The target was the ribosomal silencing factor RsfS: MLTDSKKLAMEIAKIIDDKKGQDICVLNIEHISSFADYFIIASGTSTRQVKAIADEIEDKLIEKGIFPDHKEGYDTGTWILLDYLSVVVHVFVEEERHFYNLERVWKDAINENIDKA

The starting antibody Fv, numbered sequentially along each chain, was: VH: DVQLQESGPSLVKPSQTLSLTCSVTGDSINSGAWSWIRKFPGNRLEYMGYVGFLGPQYYNPSLKSRISITRDTSKNQYYLDLNSVTTEDTATYYCANRSGEYWGQGTLVTVSA VL: DIVLTQSPATLSVTPGNSVSLSCRASQSVSYRLHWYQQKSHESPRLLIKYASVLLSGIPSRFRGRGRGTRFRLSINSVETEDFGMYFCQQVYKDLSTFGGGTKLEIK

Backbone model:
């Protein structure tokens, strides 16, 4: 049985994949974080695509009655954060992702049981 | 329970810097995004800006040459600095989390000679 | 900037009657609009997020609806505690904007 946060994380990853988001990374951070269960990190090729991916995530989840707590960085579109509380989504333009390197900061996260979804 | 409380001076002279502190309890400042909002006489609300989840700052373009929003995670506080104030900056200043669910009580700041 | 126009500016109502407050956006914000109540000497209180989602602890007599550019806040059977200012806020952009407010007052 998938947890609600794992179900949400997998659904968001699917939406990103359908919008041709690249290098999708789903990190289980439950064991090292008190504020979220999952990080999702993905890339777009342009600010326009990053905004389109973020919009699609919101639009699809709104249809299911799921809303983010807040959104950051939308106006520039180089790094958009969608905070769904238990799941935090990061969508970067490729260049910005390498600069901030969030995967390296969170590489000690345990990525357990993600592929069993 | 998340609680926010503004502190700072209630009177500031023109041309000086208005500096306010928001103390956050019941949540880590690292786990969210945090805003400053002000209400002018006449009930007009203005969103001044916020410090984002991992520290980026986002400012209202009308203020961006004068505003700074910073945080200190060790004190669980975040700050507003507004430079070169005029009497038009007289307002009630609120700190709030980005979602809008939690607000401080507000602090009236008067800019007067 | 996205401009939010609230109407009416003032709405007088006898307790027990129902009201509807309007917020119109200068461009589409989809569902990304919040509603606040602010009573005298209090901070804004979030009532409704994303056009229609009632926050926990907010009475069910409050209802939000709308999408795009036109939004409404309804209060069924207004109670004396409901009097005060009501603001809409767009949350589509990083730098959100607020409407000018509707004052709900006793008739």
């Amino acid at each position: 049985m998938l947890t609600d946060s794992k179900k949400l994380a997998m659904e968001i990853a699917k939406i990103i994949d359908d919008k041709k988001g690249q290098d999708i990374c789903v990190l289980n951070i439950e064991h090292i974080s008190s504020f979220a269960d999952y990080f999702i990190i993905a890339s777009g090729t342009s600010t326009r695509q990053v905004k389109a991916i973020a919009d699609e995530i919101e639009d699809k989840l709104i249809e299911k009655g799921i809303f983010p707590d807040h959104k950051e960085g939308y106006d520039t579109g180089t790094w958009i954060l969608l905070d769904y509380l238990s799941v935090v989504v990061h969508v970067f333009v490729e260049e910005e992702r390498h600069f901030y390197n969030l995967e390296r900061v969170w590489k000690d996260a345990i990525n357990e049981n993600i592929d069993k979804a | 329970d998340v609680q926010l409380q503004e502190s700072g001076p209630s009177l500031v002279k023109p041309s000086q810097t208005l500096s306010l502190t928001c103390s956050v309890t019941g949540d880590s400042i690292n786990s969210g995004a945090w805003s400053w909002i002000r209400k002018f006489p006449g009930n007009r609300l203005e969103y001044m800006g916020y410090v984002g989840f991992l520290g980026p700052q986002y400012y209202n373009p009308s203020l961006k040459s004068r505003i700074s929003i910073t945080r200190d995670t060790s004190k669980n506080q975040y700050y507003l600095d507004l430079n070169s104030v005029t009497t038009e900056d007289t307002a009630t200043y609120y700190c709030a989390n980005r979602s809008g669910e939690y607000w401080g009580q507000g602090t009236l700041v008067t800019v007067s000679a | 900037d996205i401009v939010l126009t609230q109407s009416p500016a003032t709405l007088s109502v006898t307790p027990g009657n129902s009201v509807s407050l309007s917020c119109r956006a200068s461009q589409s914000v989809s569902y990304r609009l919040h509603w606040y109540q602010q009573k005298s000497h209090e901070s804004p209180r979030l009532l409704i997020k994303y056009a229609s989602v009632l926050l926990s602890g907010i009475p069910s007599r409050f209802r939000g609806r709308g999408r795009g550019t036109r939004f409404r806040l309804s209060i069924n059977s207004v109670e004396t505690e409901d009097f005060g200012m009501y603001f809409c806020q767009q949350v589509y952009k990083d730098l959100s904007t607020f409407g000018g407010g509707t004052k709900l007052e006793i008739k």

All structures and outcomes described here were computed, and no affinity was measured.

## Trial 1

VH F53L + VL D94Y altered two loops. In CDR-H2, VH F53 had packed against target F35, F39 and L81, while VL D94 in CDR-L3 had hydrogen-bonded to the backbone of target G73, Y74 and D75. For this variant, predicted binding strength shrank sharply. The antibody shifted, placing VH L53 against target K64 and VL Y94 against target F67. Neither mutation could be blamed alone, and the starting design remained the reference.

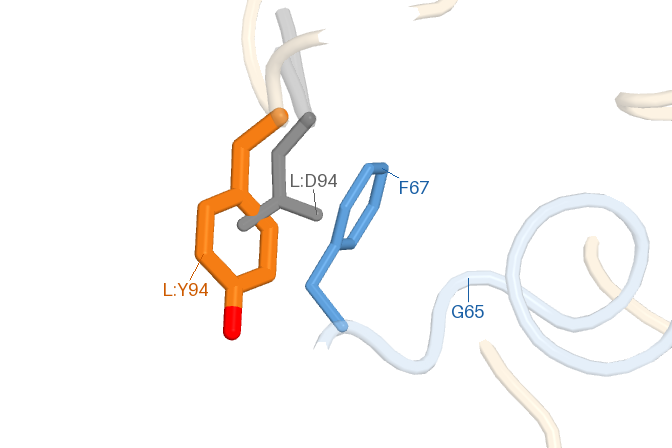
VL D94Y near target G65 and F67 (blue), with the old binder laid onto the new pose, the old side chain gray and the new one orange. Only one of the repeated predictions is pictured each time, with dashes for its possible hydrogen bonds; a bond that most other predictions lack is treated as absent in the text.

## Trial 2

VH Y58F + VL K93R changed a CDR-H2 tyrosine touching target G73 and a CDR-L3 lysine touching target D75. Carrying both, the antibody was predicted to bind like the reference, which was retained. VL R93 formed a salt bridge with target D75, whereas VH F58 only grazed that residue, so a gain and a loss may have cancelled.

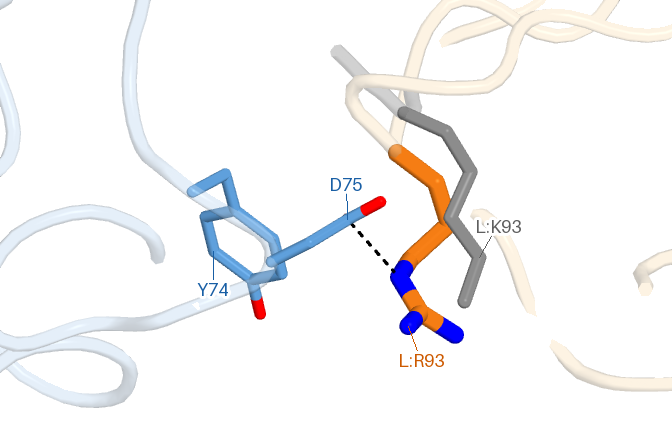
VL K93R beside target Y74 and D75.

## Trial 3

In VH Y50F + VL L95M, the original CDR-H2 tyrosine had lain against target E72 and hydrogen-bonded to the G73 backbone, while the CDR-L3 leucine had brushed target D75. According to the model, the pair likely enhanced binding, and it became the reference. VH F50 kept the packing without the hydrogen bond, and VL M95 remained peripheral. These contacts did not explain the gain.

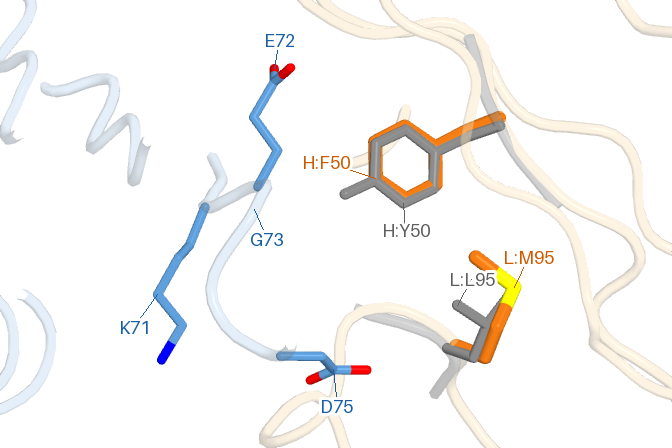
VH Y50F + VL L95M with target K71, E72, G73 and D75.

## Trial 4

VH R98Y + VL D94E replaced the loop-binding aspartate and a CDR-H3 arginine that had rested on target H70 and hydrogen-bonded to the K71 backbone. Computed binding strength fell steeply. Both new residues met target F67 in a different pose. Keeping the negative charge at VL 94 was not enough to preserve the pose in this pair.

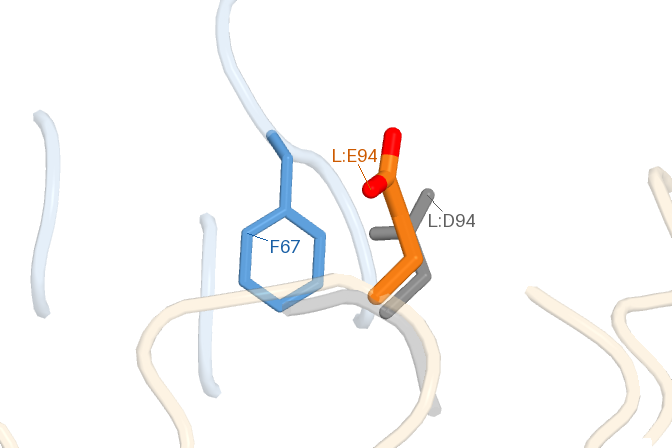
VL D94E near target F67, with the old binder laid onto the new pose.

## Trial 5

VH P56A + VH R98H changed a CDR-H2 proline that scarcely reached target E72 and the arginine holding target H70 and K71. With these mutations, the antibody was expected to bind far worse than the reference. It moved, bringing VH H98 to target I62 and E63, while VH A56 had no stable partner. Losing the arginine seemed the likelier cause, although proline may have shaped its loop.

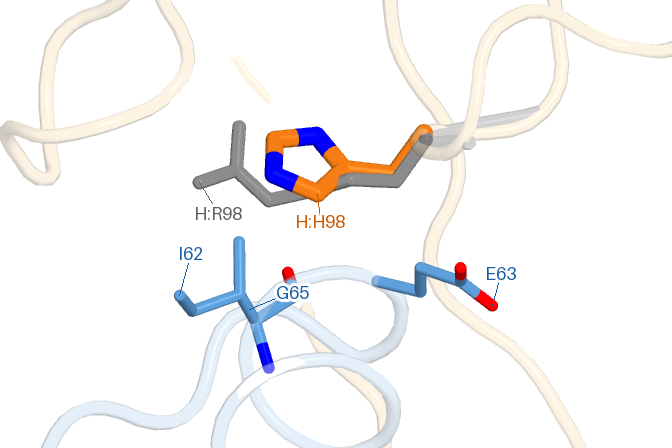
VH R98H near target I62, E63 and G65, with the old binder laid onto the new pose.

## Trial 6

VH G52S + VH S99G involved a CDR-H2 glycine grazing target E72 and a CDR-H3 serine against target D69. The model suggested that the pair diminished binding. In an altered pose, VH S52 touched target G65 and VH G99 skimmed target E63. Moving glycines in or out may have changed the loops' preferred shapes.

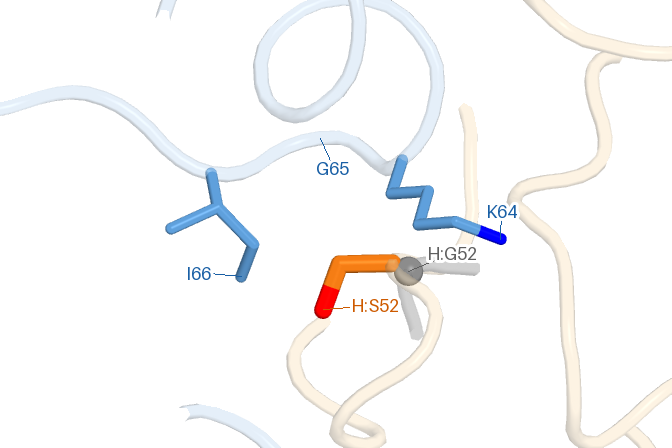
VH G52S near target K64, G65 and I66, with the old binder laid onto the new pose.

## Trial 7

VH S99A + VL D94Y replaced the serine beside target D69 and the aspartate bonded to the target's G73–D75 loop. Predicted binding strength declined. The pose changed, with VH A99 against target E63 and VL Y94 against target F67. A bulky ring probably could not reproduce the carboxylate's hydrogen bonds.

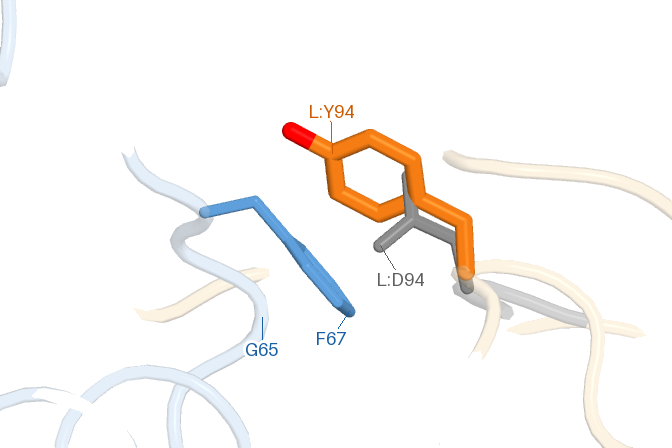
VL D94Y near target G65 and F67, with the old binder laid onto the new pose.

## Trial 8

VL K93N + VL D94S changed adjacent CDR-L3 residues that had both contacted target D75. Carrying them, the antibody was modelled as binding much worse than the reference. Both ended up near target F67 in a new pose, suggesting that small neutral polar groups could not hold the original loop.

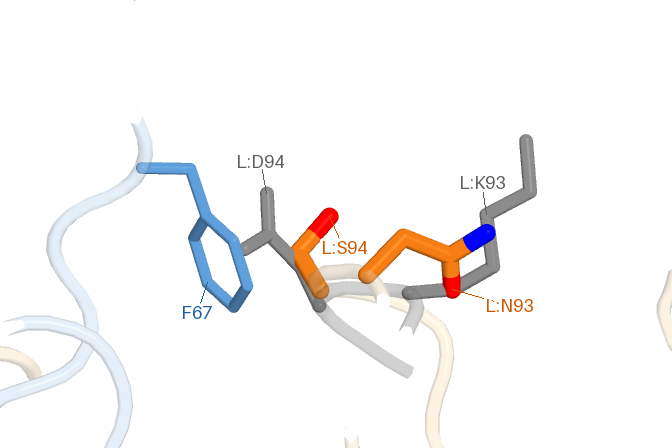
VL K93N + VL D94S near target F67, with the old binder laid onto the new pose.

## Trial 9

VH N30M + VH F53L replaced a CDR-H1 asparagine touching target F35 and the phenylalanine then seated against target F39, L81 and V88. By the model's account, binding likely improved, and this variant became the reference.

VH L53 traded target F39 for F35 while keeping L81, V88 and its own backbone hydrogen bond to target E72. VH M30 only brushed target F35. Elsewhere, VL R32 gained packing against target E58, and the VL Y92 backbone bonded to target K71. Leucine may have fitted the hydrophobic patch better, although its effect was not isolated. Its presence here also pointed to VL D94Y as the likelier problem in trial 1.

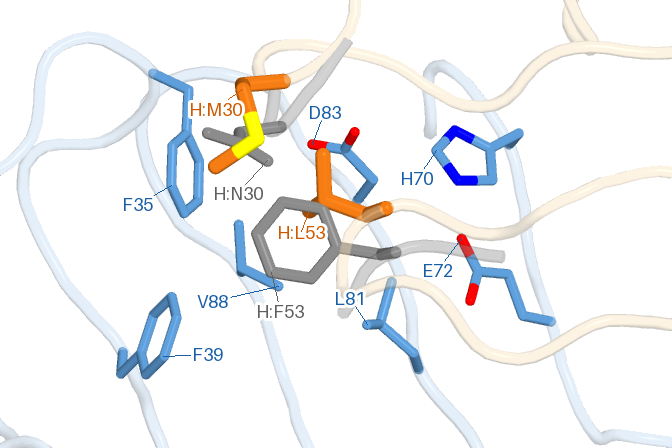
VH N30M + VH F53L among target residues including F35, F39, E72, L81 and V88.

## Trial 10

VH R98L + VL D94G replaced the side chains bonded to the target backbone at K71 and G73–D75. For this variant, computed binding strength dropped greatly. No reliable pose emerged, plausibly because neither replacement offered side-chain hydrogen bonds.

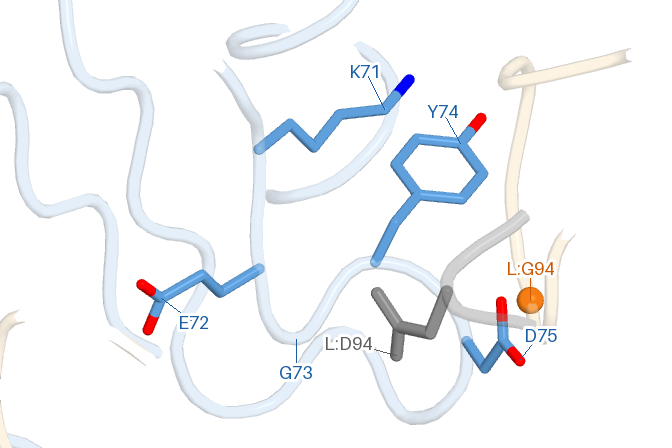
VL D94G beside target K71–D75, with the variant laid onto the earlier design's pose.

## Trial 11

VH A33F + VH S99D changed a CDR-H1 alanine against target H70 and the serine against target D69. So modified, the antibody was predicted to bind worse than the reference. VH F33 still touched target H70, but VH D99 put a negative charge near target D69. VH F50 lost its contact with target E72, and VH L53 those with target F35 and V88. Repulsion, crowding by the new ring, or both may have been responsible.

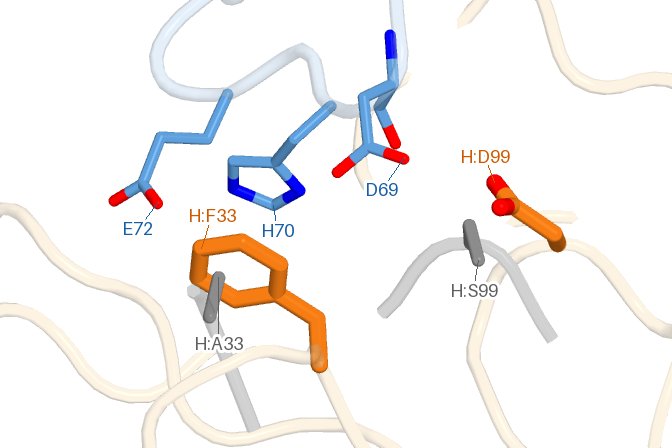
VH A33F + VH S99D with target D69, H70 and E72.

## Trial 12

VH R98V + VL D94G again exchanged the arginine at target H70 and K71 and the aspartate at target G73–D75. The model indicated that binding was likely much diminished, and it could not place the antibody with confidence. As in trial 10, lost hydrogen bonds to the target backbone were a plausible cause.

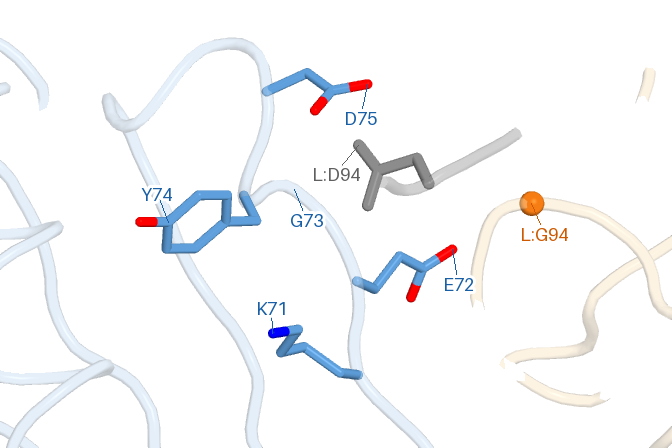
VL D94G with target K71–D75.

## Trial 13

In VH S31L + VH L54G, the CDR-H1 serine had lightly touched target F35, and the CDR-H2 leucine had packed against target W79 and L102. Expected binding strength decreased. VH L31 pressed against target F35, but VH G54 made no lasting contact. VH L53 also lost target V88, and VL K93 lost target D75. The added packing apparently did not repay these losses.

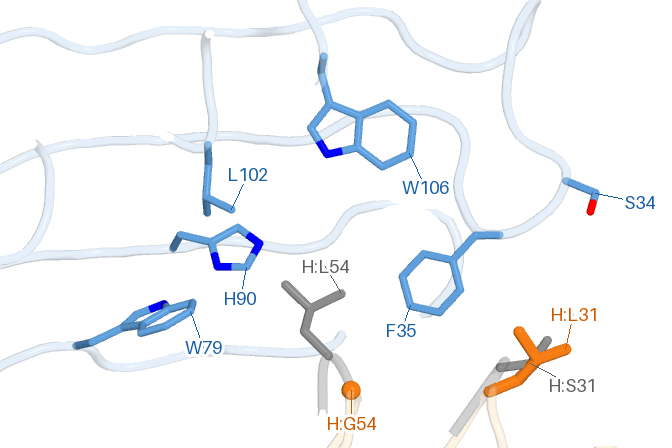
VH S31L + VH L54G among target residues including F35, W79 and L102.

## Trial 14

VH G52K + VL Y50S replaced the glycine near target E72 and a CDR-L2 tyrosine that had covered target F67 and P68, hydrogen-bonding to the latter's backbone. Carrying both, the antibody was predicted to bind far worse than the reference. Its pose was uncertain, so contacts offered no explanation. Lysine may have lacked room, or the aromatic contact may have been needed.

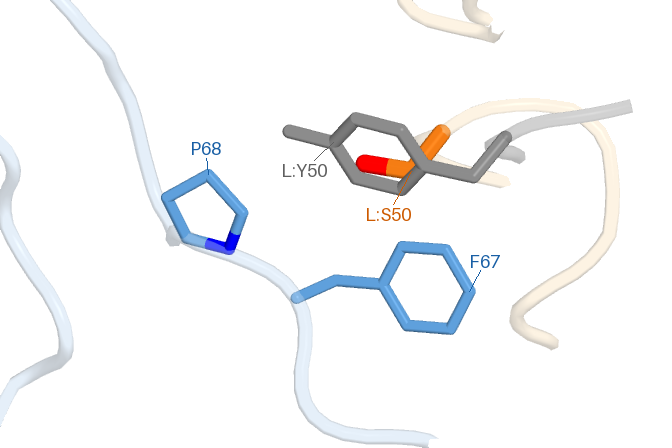
VL Y50S with target F67 and P68.

## Trial 15

VH L53F + VH Y58L changed the leucine against target F35, L81 and V88 and the tyrosine against target E72 and G73. According to the model, the pair likely weakened binding greatly. VH F53 kept target L81 and the hydrogen bond to E72 but lost the other two contacts, while VH L58 had no consistent partner. Phenylalanine had been tolerated at both positions earlier, so losing the ring at VH 58 probably contributed.

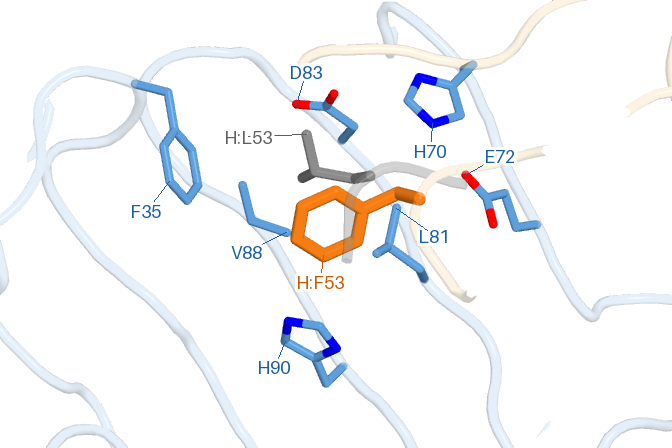
VH L53F among target residues including F35, E72, L81 and V88.

## The final design and the target's preferences

The best design came from trial 9 and carried VH N30M + VH Y50F + VH F53L + VL L95M: VH: DVQLQESGPSLVKPSQTLSLTCSVTGDSIMSGAWSWIRKFPGNRLEYMGFVGLLGPQYYNPSLKSRISITRDTSKNQYYLDLNSVTTEDTATYYCANRSGEYWGQGTLVTVSA VL: DIVLTQSPATLSVTPGNSVSLSCRASQSVSYRLHWYQQKSHESPRLLIKYASVLLSGIPSRFRGRGRGTRFRLSINSVETEDFGMYFCQQVYKDMSTFGGGTKLEIK

It was predicted to bind far better than the starting antibody, with moderate confidence in the modelled interface.

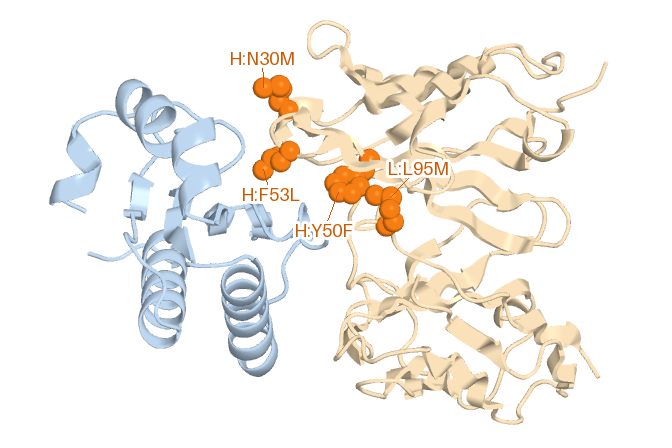
The final complex, with RsfS pale blue, the antibody pale orange and the side chains differing from the start as orange spheres.

Because mutations always came in pairs, preferences at single positions remained inferences. The predictions favored aspartate at VL 94 and arginine at VH 98, both hydrogen-bonded to the target backbone between K71 and D75. Beside these, they favored leucines at VH 53 and VH 54, covering the hydrophobic surface of target F35, W79, L81, V88 and L102. Aromatic rings suited VH 50 and VH 58, near target E72, and VL 50, over target F67 and P68. VL R32, never varied, supplied a positive charge for the target's helical D55, E58 and D59.

The predictions disfavored every variant that replaced VL D94 or VH R98. More tentatively, they favored keeping VH A33, VH G52 and VH S99, and avoiding both added negative charge beside target D69 and the loss of the side chain at VH 54 or the rings at VH 58 and VL 50.